Client: The target is the KEOPS complex Pcc1-like subunit from Acidianus: MKANIKIVADSYYAKEIVESMKIDNVDIPKGMDIKMSYTKNQIIVELSIEVTSSKSILTLRNTADEILEQITLLNNLLQKKDR

The starting nanobody, numbered sequentially along its chain, is: QVQLQESGGGLVQAGGSLRLSCATSTHLSSLYGVAWFRQAPGKEREFVAVLILAVDAADYANSVKNRFTISRDNAKNTVYLQMNSLKPEDTAVYYCAAAKSFGLGRRTERYANWGQGTQVTVSS

Structure prediction before any mutation:
Amino acid sequence: MKANIKIVADSYYAKEIVESMKIDNVDIPKGMDIKMSYTKNQIIVELSIEVTSSKSILTLRNTADEILEQITLLNNLLQKKDR
Amino acid sequence: QVQLQESGGGLVQAGGSLRLSCATSTHLSSLYGVAWFRQAPGKEREFVAVLILAVDAADYANSVKNRFTISRDNAKNTVYLQMNSLKPEDTAVYYCAAAKSFGLGRRTERYANWGQGTQVTVSS
């Protein structure tokens, strides 16, 4: 059984954020898959995890929260830099 | 494993300046970010500044804004913390920390690799 989260975030800096996060370097939790992509104005993150216990759901939620927090930080920093 | 080494700490009078260096064992291009934290006696490590290398953008703690500047030299694999207008409250051991991927922020648990620290003492 798999659980999934999809994040869609609006950003003028979608390309820069996705490329800067270096998702290929991430130590992905066991049984998890993370895909990150962008359109012109959107960041798209798709996470899935094989559910083996309630810990699997916490891992999925925590990973998604960390990704969203980082996207928010980068977007704010890039807005300040452009000003 | 990325190894980090701080240098440049010392004793300075209030109002003075120091530049700290954080030398990394790898090219900066392989890192996501480098941050500075500090720890005063009896206190927890606190965030000072972070440079997110791929976007060349910095964030600072409010207590050091406009006084401290984080920067880098890619050729030397080194990140700097320029500290101006130093106050006795800036007295602490300063640590640099690095991450290879996202997960950066102001919290210490976000960083996997740490230096050993360099002492900064600001006298009144």

Consultant: All structures and outcomes here are computed rather than measured, with binding judged from modelled interfaces.

Client: The first step makes L31V and Y32F in CDR1. L31 grazes target K22, while Y32 rests against target S20, M21 and Q70 and hydrogen-bonds to Q70. What happens?

Consultant: The pair scores below the starting design. No reliable binding arrangement emerges. Phenylalanine lacks tyrosine's hydroxyl, but either change could be responsible.

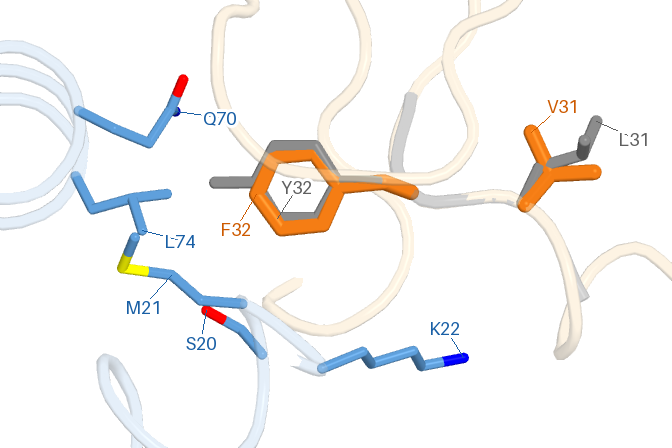
Y32F and L31V near target S20, M21, K22 and Q70, with old side chains gray, new ones orange and target residues blue. The close-ups each come from a single predicted structure, whose polar contacts are dashed; the text counts only contacts that most of the models share.

Client: What about L31Y with D59Y? In CDR2, D59 lies against target L77.

Consultant: Predicted affinity falls, and the model cannot place the nanobody with certainty. Two bulky rings may be hard to accommodate.

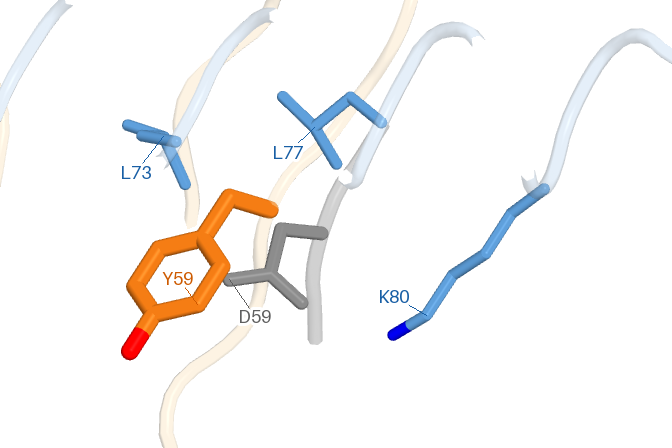
D59Y beside target L73, L77 and K80.

Client: Next come A54S in CDR2 and S101G in CDR3. A54 touches target S20, and S101 touches target N25 and V26.

Consultant: These are expected to hurt. S54 gains a hydrogen bond to the backbone of target S20, but G101 only skims the surface. Losing that side chain and loosening the loop may outweigh the new bond.

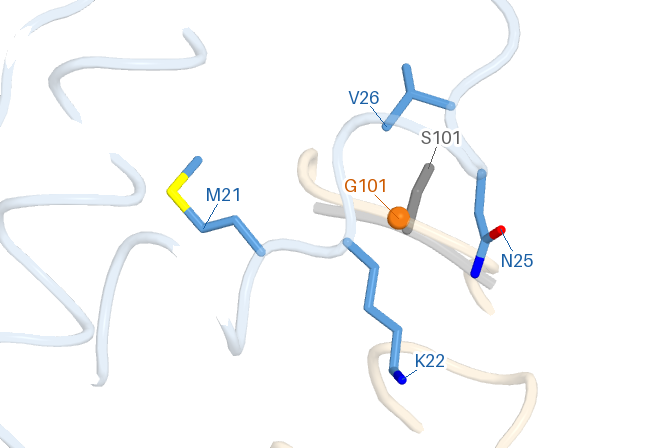
S101G near target M21, K22, N25 and V26.

Client: Suppose Y32E replaces the ring against target M21 and Q70, and K100S shortens a CDR3 residue that brushes target K22 and N25?

Consultant: The calculation disfavors this, leaving the complex's geometry uncertain. A charge beside the target's greasy M21 could be costly, though that change is not isolated.

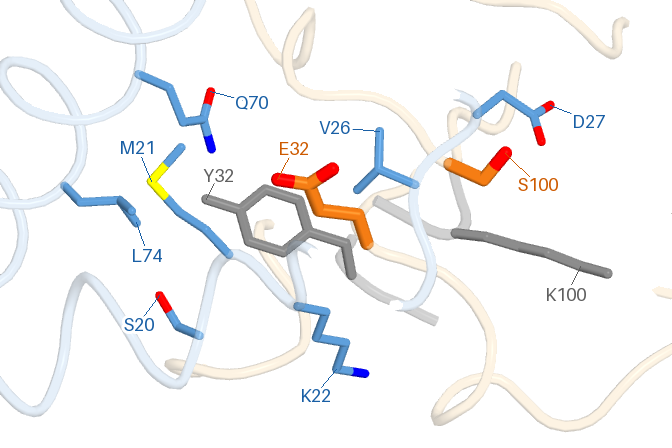
Y32E and K100S near target S20, M21, K22 and Q70.

Client: And L31I with D59I, at the positions by target K22 and L77?

Consultant: That is inferior by the score, again without a dependable structure to explain why. The starting sequence remains the working design.

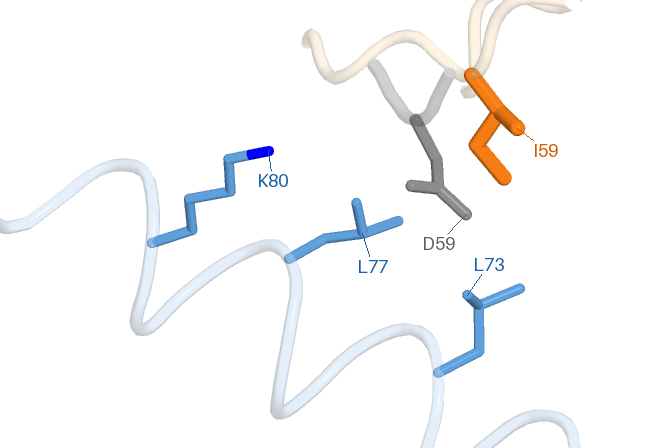
D59I beside target L73, L77 and K80.

Client: Now Y32M and Y111N. Y32 has its hydrogen bond to target Q70, while Y111 in CDR3 has no lasting contact.

Consultant: Predicted affinity rises, and both changes enter the working design. M32 still meets target S20, M21 and Q70, without the hydrogen bond, and N111 hydrogen-bonds to target E66. Binder D59 gains a salt bridge to target K80, and binder S101 bonds to the backbone of target M21. Flexible methionine may let the loops settle better, although credit belongs to the pair.

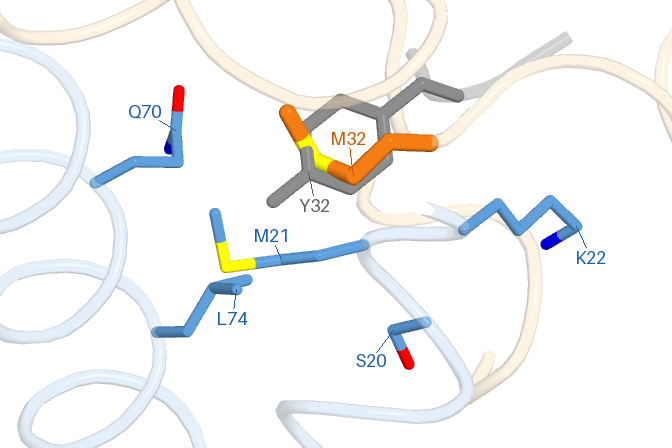
Y32M among target S20, M21, Q70 and L74.

Client: What of M32Y with A54S? Both current residues touch target S20, and M32 also meets target M21 and Q70.

Consultant: This scores below the working design. Y32 regains its bond to target Q70, but the nanobody shifts, losing the salt bridge to target K80 and the bond to the M21 backbone. The ring may impose a less suitable fit.

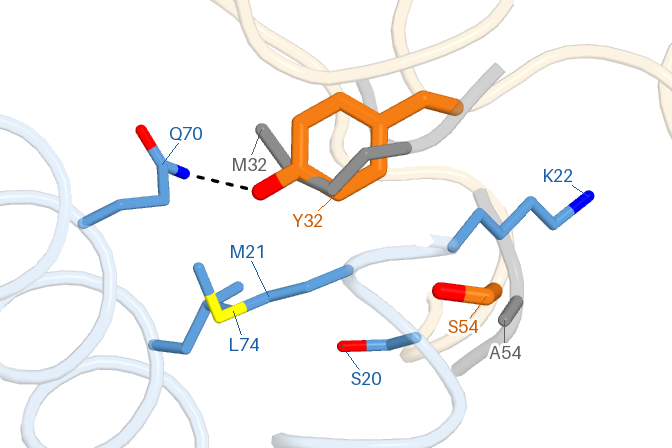
M32Y and A54S near target S20, M21 and Q70.

Client: Then M32W, at that same patch, with R110G, whose CDR3 arginine just reaches target E66?

Consultant: Predicted affinity falls sharply. W32 makes only glancing contact, G110 makes no steady contact, and the nanobody shifts, losing the same links to target K80 and M21. Tryptophan may be too large, and glycine removes a positive charge near an acidic surface.

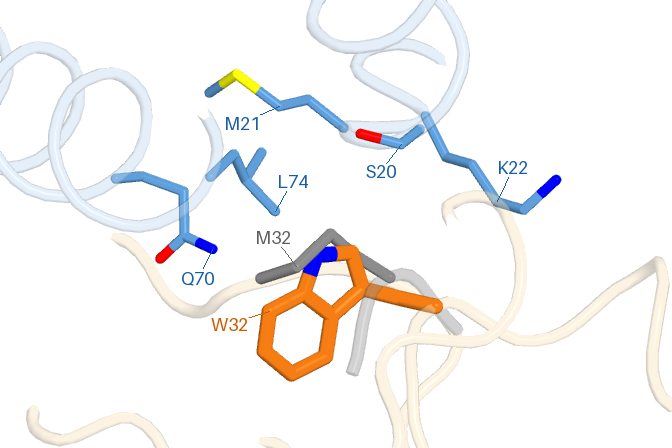
M32W near target S20, M21 and Q70.

Client: How about F102Q and R106V in CDR3? F102 nestles among target M21, I23, V26, T63, E66, I67 and Q70, while R106 has no regular partner.

Consultant: They are strongly disfavored by the calculation, which yields no trustworthy placement. Polar glutamine probably fills that largely hydrophobic pocket poorly, though R106V may contribute.

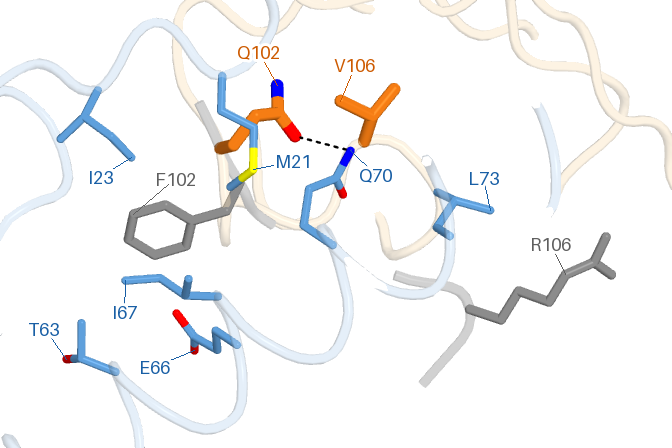
F102Q and R106V near target M21, I23, I67 and L73.

Client: The next step is S29Y with N111D. S29 in CDR1 grazes target K22, and N111 hydrogen-bonds to target E66.

Consultant: It is expected to hurt. Y29 still only grazes the lysine, while D111 puts a negative charge beside target E66. Repulsion is the likely cost.

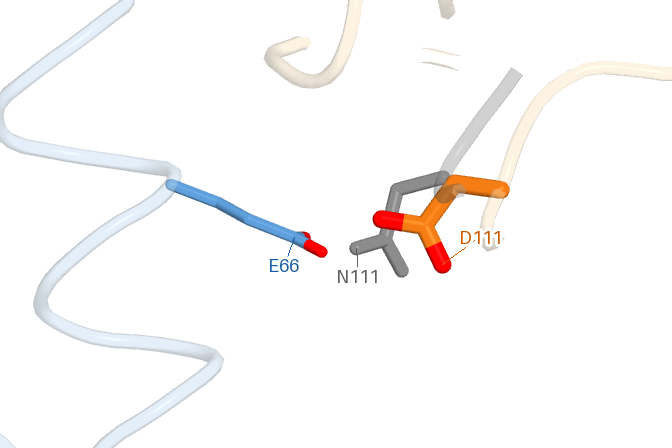
N111D beside target E66.

Client: And V55T with T108M? V55 in CDR2 contacts target L78 and bonds through its backbone to target K81. T108 in CDR3 leans on target E66.

Consultant: The result scores far below the working design, with no convincing docked structure. Threonine has valine's shape but may bring an unwelcome hydroxyl to the leucine surface. Methionine's extra length could also matter.

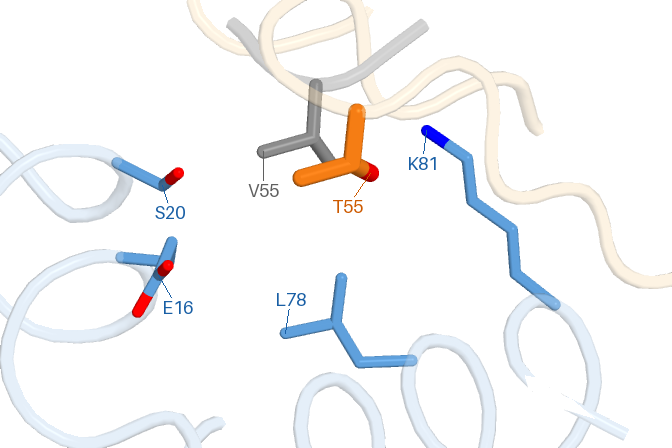
V55T near target S20, L78 and K81.

Client: What if F102W enlarges the ring in the pocket by target I23 and I67, and T108A trims the residue against target E66?

Consultant: Predicted affinity is essentially unchanged, so neither is kept. W102 reaches target I34 and hydrogen-bonds to target E66, but leaves M21. A108 loses contact, and binder N111 loses its hydrogen bond. The pocket seems to accept a larger aromatic, with gains and losses perhaps cancelling.

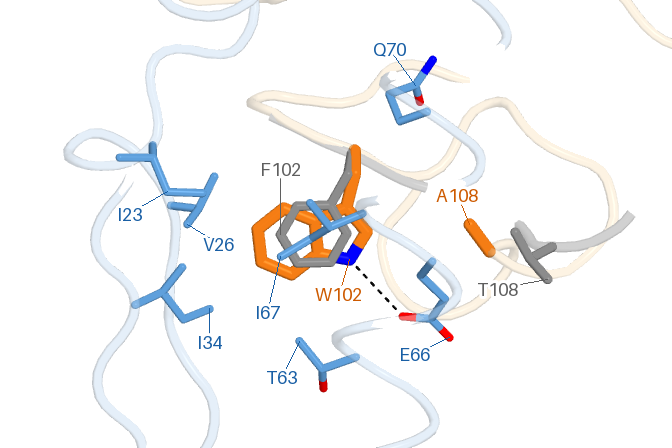
F102W and T108A near target I23, V26, I34, E66 and I67.

Client: Consider M32Y with L104F. M32 sits against target S20, M21 and Q70, and L104 in CDR3 bonds to Q70 through its backbone.

Consultant: That is inferior by the score. F104 keeps the backbone bond and Y32 bonds to target Q70, but binder D59 and S101 lose their links to target K80 and M21. Both returns to Y32 show those losses, which suggests the tyrosine is involved.

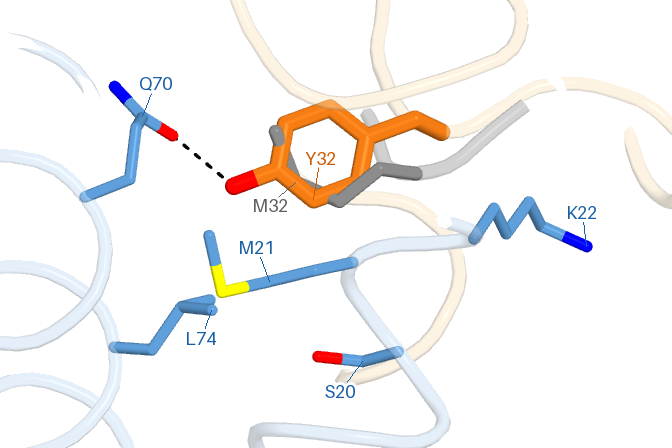
M32Y among target S20, M21, Q70 and L74.

Client: How do T108A and N111Y fare, given that both current residues contact target E66?

Consultant: They are expected to hurt badly. Neither replacement holds a contact, and binder M32 leaves target S20 and Q70. Since T108A is tolerated alongside F102W, suspicion falls on Y111, though the backgrounds differ.

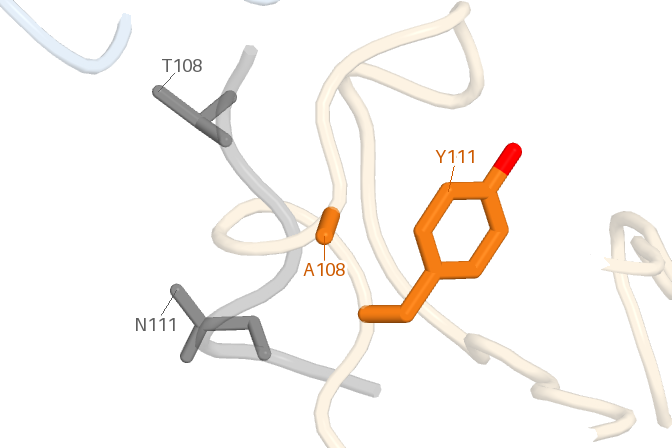
T108A and N111Y, with the old binder laid onto the new pose and no target residue close enough to draw.

Client: Next are M32I, by target S20, M21 and Q70, and D56K, at a CDR2 position that brushes target K81.

Consultant: The pair scores about level with the working design and is not adopted. I32 trades target Q70 for L74, and K56 remains peripheral. Another nonaromatic hydrophobic residue appears acceptable at position 32. Binder N111 again loses its bond to target E66, so that bond alone seems dispensable.

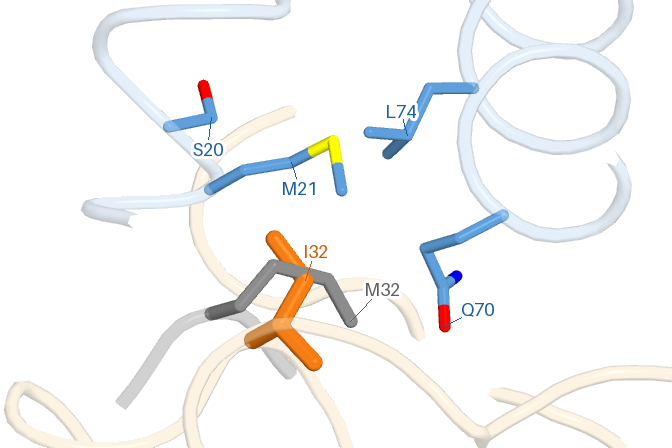
M32I among target S20, M21, Q70 and L74.

Client: What about S101D with N111H? S101 bonds to the backbone of target M21 and touches target I23 and V26, while N111 bonds to target E66.

Consultant: Predicted affinity falls steeply. D101 retains only target V26, and H111 has no stable partner. Aspartate, normally charged, cannot donate a hydrogen bond to a backbone carbonyl as serine can, which may explain part of the drop.

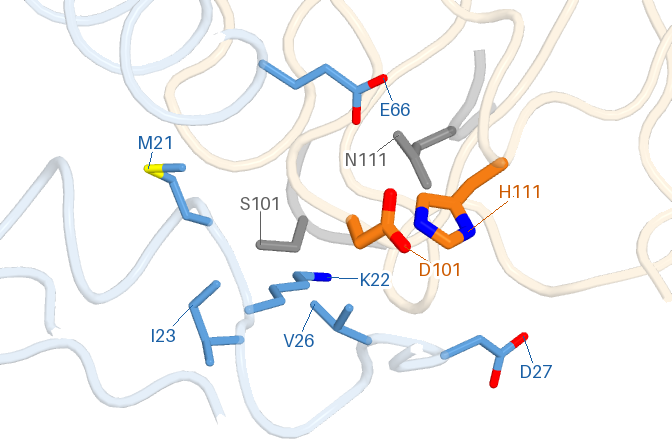
S101D and N111H near target M21, I23, V26 and E66.

Client: Now L104V and E109R in CDR3. L104 has its backbone bond to target Q70, and E109 has no persistent contact.

Consultant: This is superior by the score, and both changes join the working design. V104 keeps the backbone bond. R109 lies along target E66 and E69 and forms a salt bridge with E69. Swapping a negative charge for a positive one beside this acidic helix is the likeliest benefit, although valine may help too.

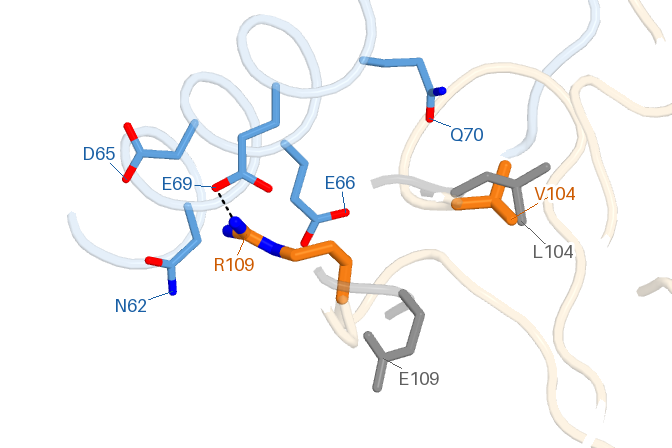
E109R and L104V near target E66, E69 and Q70.

Client: And V104Y with R109E, altering the residues that bond to target Q70 and E69?

Consultant: The calculation disfavors them heavily. E109 loses contact, while Y104 touches target Q70 but the backbone bonds to it from binder positions 103 and 104 disappear. Both the charge reversal and the bulky ring plausibly contribute.

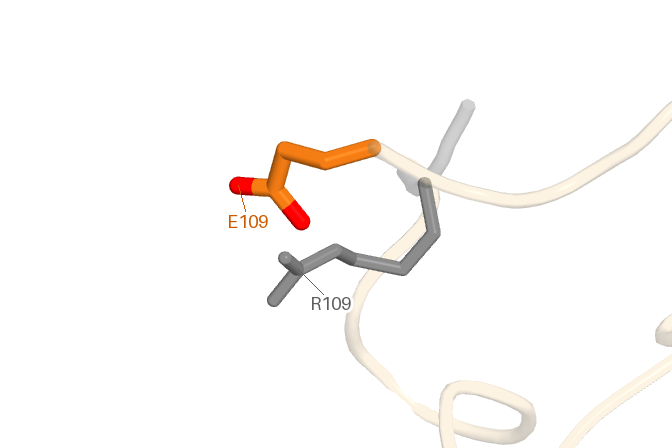
R109E, with the old binder laid onto the new pose and no target residue near enough to show.

Client: Then there are V55I and A99G. V55 now touches target L74, L77 and L78 and bonds through its backbone to K81. A99 in CDR3 has no steady contact.

Consultant: The pair is favored by the calculation and carried forward. I55 keeps the same partners, and its extra carbon may fill the leucine patch better. G99 stays off the target but could let CDR3 adjust. Binder D59 forms its salt bridge to target K80, although binder G103 loses its bond to target Q70.

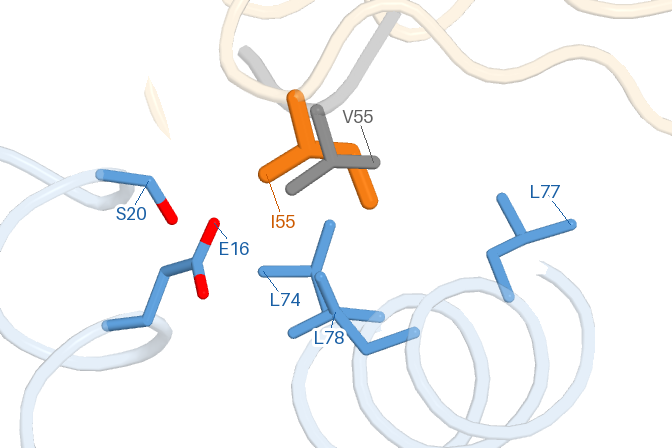
V55I beside target L74, L77 and L78.

Client: Which design is best overall?

Consultant: That last one, carrying Y32M, V55I, A99G, L104V, E109R and Y111N. It scores far above the start, with a confidently predicted interface: QVQLQESGGGLVQAGGSLRLSCATSTHLSSLMGVAWFRQAPGKEREFVAVLILAIDAADYANSVKNRFTISRDNAKNTVYLQMNSLKPEDTAVYYCAAGKSFGVGRRTRRNANWGQGTQVTVSS

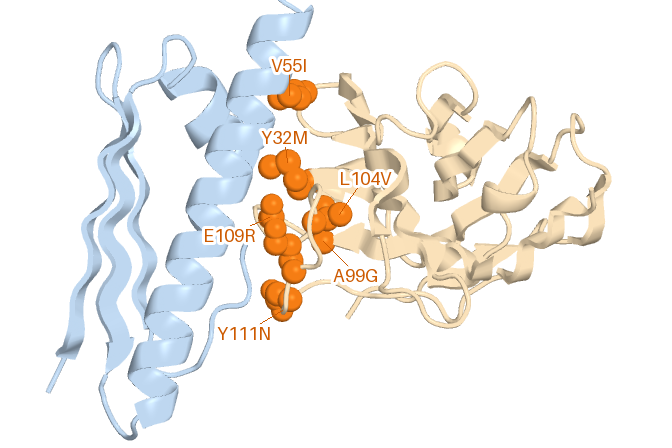
The whole final complex, with the target pale blue, the binder pale orange and side chains that differ from the start as orange spheres.

Client: So what does this target want from a binder?

Consultant: The predictions favor an aromatic at binder position 102, in the pocket lined by target M21, I23, V26 and I67, with serine at 101 bonding to the M21 backbone. Position 32 suits methionine or isoleucine against target M21 and L74. Binder I52, I55 and A57 cover the target's leucines at 73, 74, 77 and 78, with D59 pairing with target K80.

Along the target's acidic E66 and E69, they favor positive charge, supplied by binder R107, R109 and R110. Nearby, they favor asparagine at binder 111 and a nonaromatic residue at 104 whose backbone bonds to target Q70.

They disfavor acidic residues at binder 101, 109 and 111, rings at 32, 104 and 111, and polar replacements at 55 and 102. Because every change comes paired with another, these preferences remain inferences.